The target was a HAD family phosphatase from Cystobacterineae.

Target sequence: MPGVLDALILDLGNVLAFHDNALLFRALGECFDRPPERFQAELEKDLWDRVNLGELPGDALRVELNRQLGTAVSRADFEAAWSCHFTVHHEMVAVVDRLVGRLPLVLLSNTHDLHVAALRPRLPVLQRFDALVLSCEVRLKKPDPRIYREAVARSGAAPGRCAFFDDVETYARAATAQGLHGRVFTTAAAFVRDLEALGVAA

Starting binder sequence: DDDDDDDSPESRAERREKREIRIQKIQYMLADLQEEMAEEESEDDDSSESRRARRRKRKRPLPAIKQLQQQLAALQ

The two are predicted to dock like this:
Amino acid sequence: MPGVLDALILDLGNVLAFHDNALLFRALGECFDRPPERFQAELEKDLWDRVNLGELPGDALRVELNRQLGTAVSRADFEAAWSCHFTVHHEMVAVVDRLVGRLPLVLLSNTHDLHVAALRPRLPVLQRFDALVLSCEVRLKKPDPRIYREAVARSGAAPGRCAFFDDVETYARAATAQGLHGRVFTTAAAFVRDLEALGVAA
Amino acid sequence: DDDDDDDSPESRAERREKREIRIQKIQYMLADLQEEMAEEESEDDDSSESRRARRRKRKRPLPAIKQLQQQLAALQ
């Protein structure tokens, strides 16, 4: 049906930039001279939530980790380790470049401000997005219904006129529960096919 | 991630698709890191400062490449 969408809402991780948590845990382990499993356990227990909800913004994360571990890791070494695990998804960037200016684009990401800062120079297309809804800034995270409502508000469109793409199925389903066209992201080719089915030529 | 509560053809196809997507992601990340290393090796710069910087930068991707290669091998 032509004209189904008035806005597109996209995840960052594993959509525009691939990431691998095992690489992160190894890098943090080398950085702090601790086993990678220590960081896996800590991040999975509650540290991801604190980071994603804006409780440890910027350099506060490094300071807190140094305090907990009795270490003195520098800002430069920490930032290199913390953001080491990203790879730009160039095919998807090319698709998004073709969409800029054709409909509102909103980023919706569970993320840390240091990760976004590290990725901005590598993903200049983010400056062309109409809004970036970052969990660490709004202090809400997927799949909380409120973060989807924030992204819809920033888009200027009605929920039923928004598509949301995320590689995590539970997050896509949560968007559908809020009245969006929630879709699971897999590949750039599948994304283009899903957009065409929703009336957007990409 | 191979939870077989449902052994239908659709569930097996879904698991194969997820594995293939993971393989493609890892291959993509490897290509990016390997290209980064190759670019650093081909840079022409005579200064000792640049040589030290290149060595430090070159060392950074090696552990990630090895870990991703191990992950890829486990999936294939």

All structures and binding effects described here were computed, and only experiments could confirm them.

The first mutant combined L33Y on the binder's first helix with R56Y on its second, replacing two residues that made no steady target contact. Predicted binding was much weaker, and the binder could not be placed reliably on the target. The original contacts offered no explanation, and the starting design remained the incumbent.

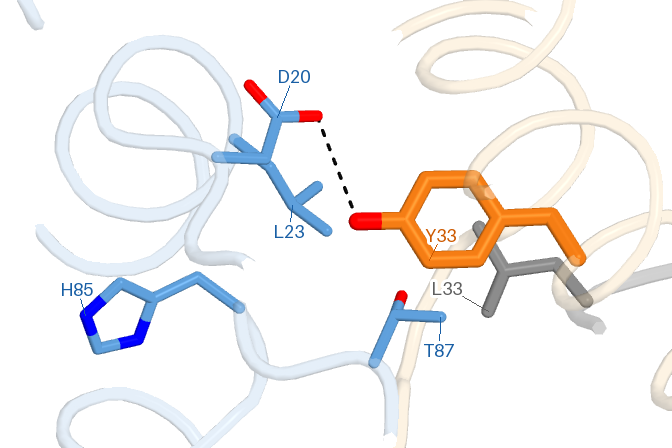
L33Y near the target's L23 and T87, with the old side chain in gray, the new one in orange and target residues in blue. Each close-up shows one of several predicted models, with close polar atoms joined by dashes; the text follows the consensus of the predictions, so the two can differ.

P63M, A64N and Q67D altered the second helix. P63 had grazed the target's R26, A64 had rested against its L23, and Q67 had touched A22, L23 and R26, hydrogen-bonding to R26 and the A22 backbone. The modelled interface deteriorated sharply, leaving no dependable pose. Added polarity and charge beside the hydrophobic L23 may have been costly.

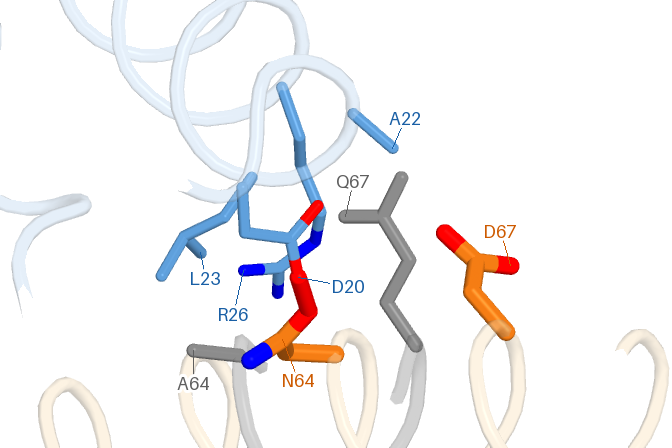
Q67D and A64N with the target's A22, L23 and R26.

M29K replaced a methionine lying against the target's F18, H19, D20 and T87, while L68I reshaped a contact with its L23. The pair was predicted to weaken binding greatly, and the binder's position became uncertain. A charge beside F18 or a β-branched side chain against L23 could each have fitted poorly.

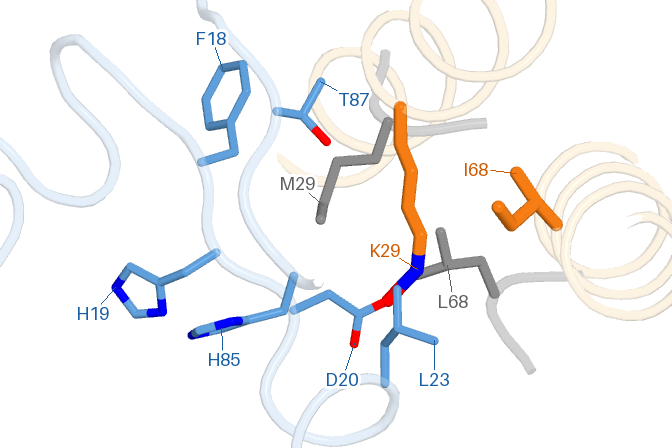
M29K and L68I with the target's F18, D20, L23 and T87.

Next came Y28V, Q67Y and L68F. Y28 had covered the target's F18, T87 and H89 and hydrogen-bonded to its H90 backbone, while Q67 and L68 shared its L23. This was a far poorer predicted binder, without a credible docking arrangement. Valine may have been too short, or the two new rings may have crowded L23.

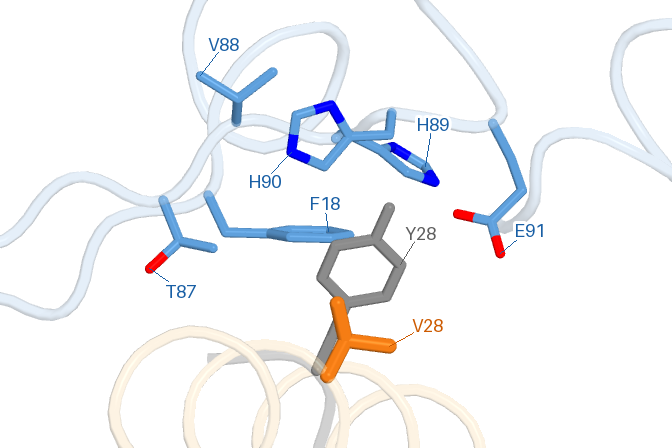
Y28V, overlaid on the incumbent's pose, with the target's F18, T87, H89 and H90.

Q24H, Y28L and E36Q all lay on the first helix. Q24 had brushed the target's T187, Y28 occupied the site by F18, and E36 had no steady partner. Predicted binding was greatly improved, and this mutant became the incumbent. H24 settled against T187, L28 against F18 and E91, and Q36 just reached the target's R122. The binder's D32 gained hydrogen bonds to the target's H90 and V88 backbone. Perhaps the smaller leucine let the helix seat more closely, although no substitution was tested alone.

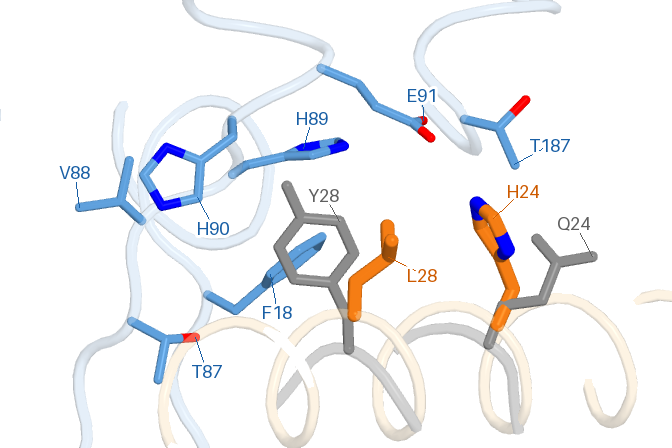
Y28L and Q24H with the target's F18, H90, E91 and T187.

H24L, K25Y and Q67I removed three polar side chains. H24 had touched the target's T187, K25 had lain along F18 while hydrogen-bonding to N14 and the H19 backbone, and Q67 had contacted L23 and the A22 backbone. The modelled interface deteriorated badly, and no pose could be trusted. Losing the hydrogen bonds of K25 and Q67 was a plausible cause.

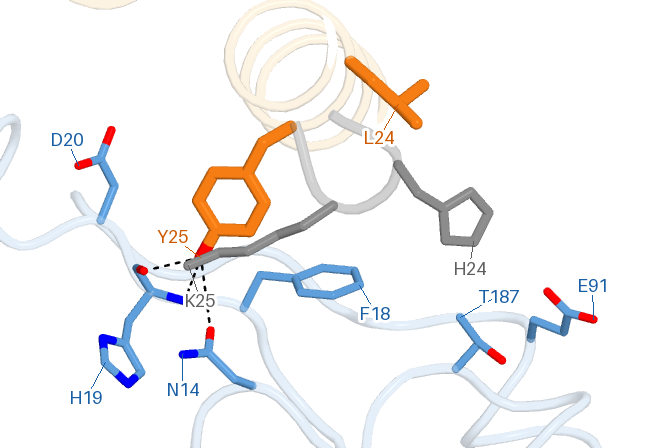
K25Y and H24L with the target's N14, F18, H19 and T187.

In I21Q, K25R and L68M, the outgoing residues had contacted the target's T186, its N14, F18 and H19, and its L23, respectively. Predicted binding fell steeply, with no well-defined complex. Arginine preserved the charge at 25, so altered packing at 21 or 68 seemed the likelier problem.

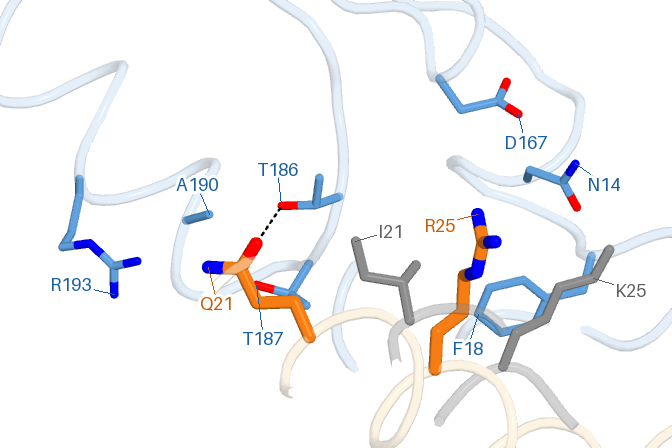
K25R and I21Q with the target's N14, F18, T186 and T187.

R22M changed a binder residue without a steady partner, and Q67D replaced the glutamine touching the target's A22 backbone and L23. Predicted binding was reduced. M22 stayed unengaged, while D67 formed a salt bridge with the target's R26. That and a few other gains apparently did not offset the loss of three binder contacts: K25 to the H19 backbone, L68 to L23, and Q71 to D20.

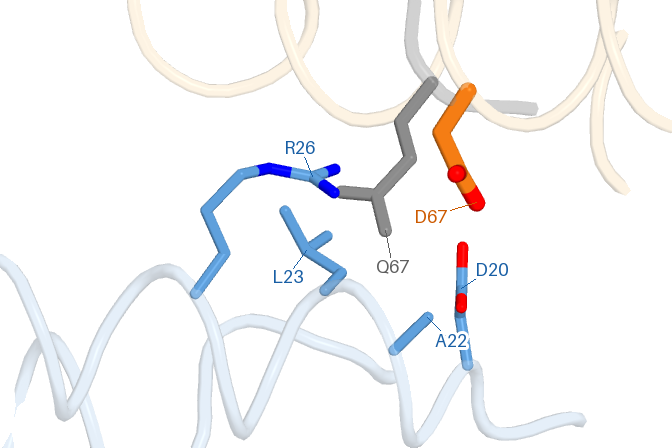
Q67D with the target's A22, L23 and R26.

K25R was then paired with Q71W, changing the lysine at the target's N14, F18 and H19 and a glutamine hydrogen-bonded to its D20. Predicted binding was essentially unchanged, so the incumbent stayed. R25 touched N14 and F18 without hydrogen bonds, and W71 spread over D20, A22 and L23. Broader packing may have balanced the lost polar contacts. Arginine at 25 was evidently tolerable in this combination.

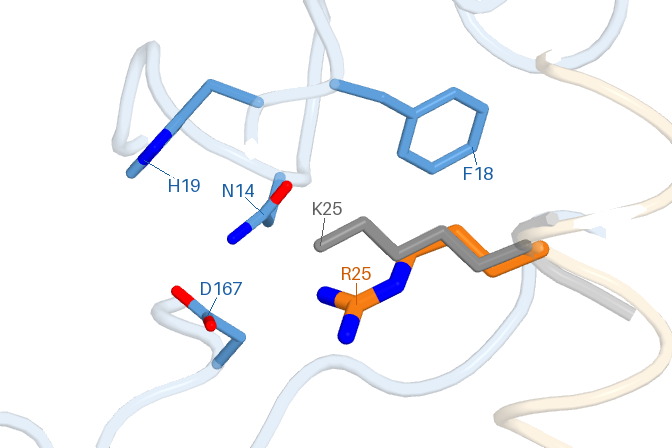
K25R with the target's N14, F18 and H19.

I21T, L28Y and L68I changed the residues against the target's T186, its F18 and E91, and its L23. The result was a much poorer predicted binder that found no convincing placement. Tyrosine at 28 had allowed a defined complex in the starting design, so its return probably did not explain everything; both other positions had also changed in earlier mutants that lost their pose.

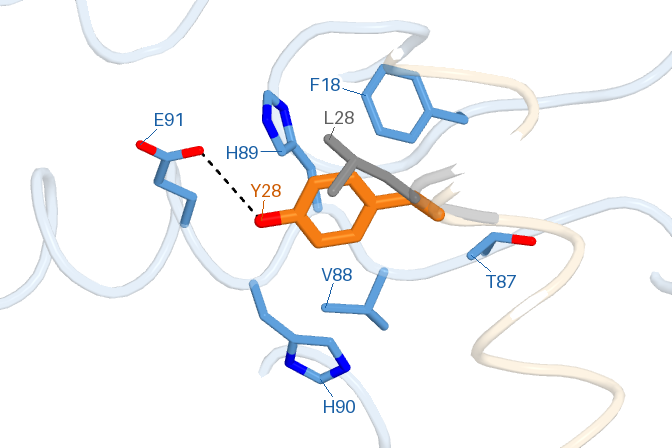
L28Y with the target's F18, H90 and E91.

M29Q, L33T and Q36Y ran along one face of the first helix. M29 had touched the target's F18 and T87, L33 now also met T87, and Q36 had skimmed R122. Together they were predicted to weaken binding severely, leaving the binding mode unresolved. Making 29 and 33 polar may have stripped hydrophobic cover from the target's strands.

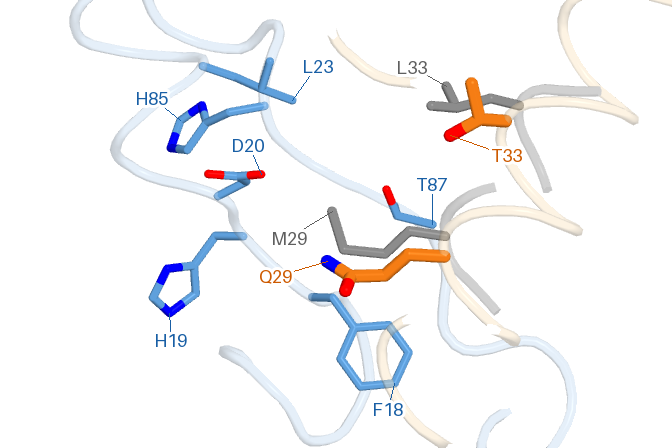
M29Q and L33T with the target's F18 and T87.

R22L replaced an unengaged binder arginine, and L68E the leucine against the target's L23. Predicted binding was far weaker, again without a reliable pose. A carboxylate would be expected to suit neither the hydrophobic L23 nor the acidic D20 nearby.

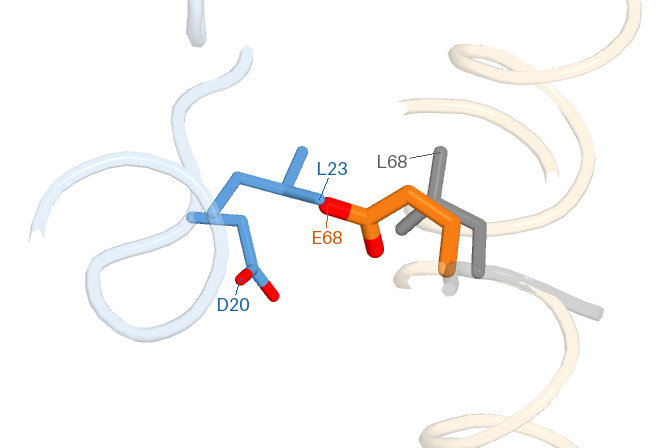
L68E, overlaid on the incumbent's pose, with the target's D20 and L23.

L33Y and P63M reappeared alongside E35K. L33 had touched the target's T87, whereas E35 and P63 had no steady contacts. The modelled interface improved, making this the new incumbent. In a shifted pose, Y33 bridged the target's T87 and L23, M63 lay against R26, and K35 grazed H90. The binder's H24 traded T187 for a hydrogen bond to E91. The larger side chains may have added useful packing, but since L33Y and P63M had each featured in a much poorer predicted binder, context apparently mattered.

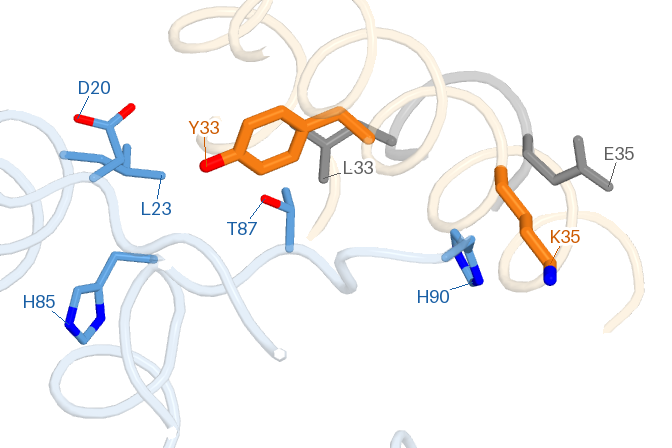
L33Y and E35K with the target's L23, T87 and H90.

K35P, Q36D and R60Q followed. In the incumbent, K35 lightly touched the target's H90, Q36 hydrogen-bonded to its F86 backbone, and R60 lay across A27, A81 and C84 while forming a salt bridge with E30. Predicted binding was greatly reduced. P35 and D36 made no steady contacts, and Q60 only brushed A80, A81 and C84. The lost salt bridge and hydrogen bond probably contributed, as might a proline within the helix.

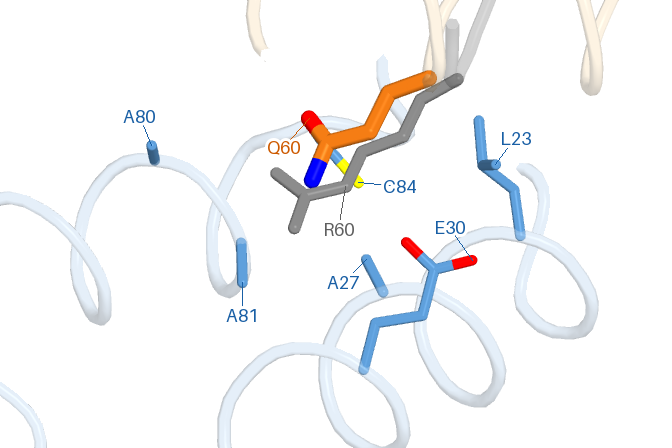
R60Q with the target's A27, E30, A81 and C84.

D7P, in a binder loop, and P61H, on the second helix, replaced residues with no steady target contact. Predicted binding was stronger, and both substitutions were kept. P7 remained unengaged and H61 only grazed the target's C84, but the binder's R56 gained a salt bridge with D77, while Y33 lost its contact with L23. The benefit was probably indirect, perhaps through removing a helical proline.

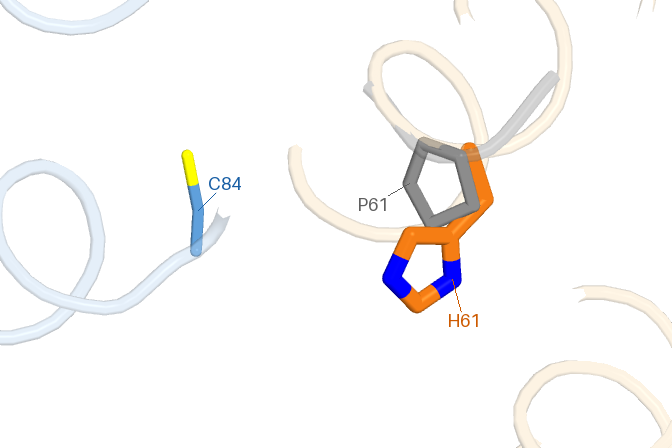
P61H with the target's C84.

That mutant was the best overall, a far better predicted binder than the start, with a confidently modelled interface. It carried D7P, Q24H, Y28L, L33Y, E35K, E36Q, P61H and P63M.

Final binder sequence: DDDDDDPSPESRAERREKREIRIHKIQLMLADYQKQMAEEESEDDDSSESRRARRRKRKRHLMAIKQLQQQLAALQ

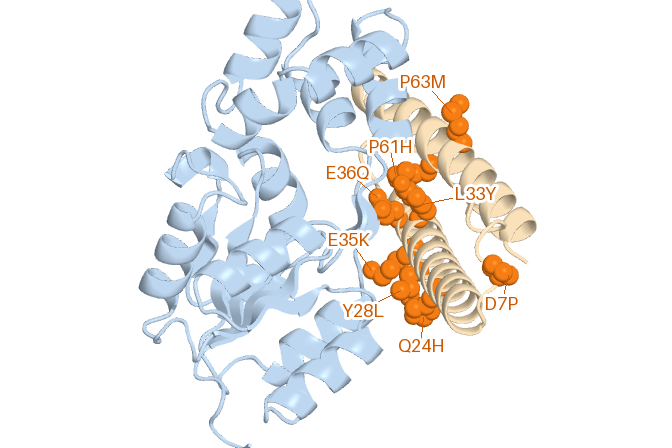
The final complex, with the target in pale blue, the binder in pale orange and side chains differing from the start as orange spheres.

For this target, the predictions favored a first helix with hydrophobic side chains at its center: binder L28 and M29 against the target's F18, and Y33 against T87, with I21 farther along at T186 and T187. Polar partners surrounded them, with binder H24 bonding to the target's E91, K25 to N14, D32 to H90, R122 and the V88 backbone, and Q36 to R122 and the F86 backbone. On the second helix, the predictions favored arginines at 56 and 60, facing the target's D77 and E30, and glutamine at 67 to hydrogen-bond with R26.

They disfavored polar replacements at binder positions 21 and 29, substitution of Q67, and the combined change of K35, Q36 and R60. Every mutant that replaced L68 was also a much poorer predicted binder, although this leucine made no steady contact in the final model. Because substitutions always came in groups, these preferences remain inferences about individual positions.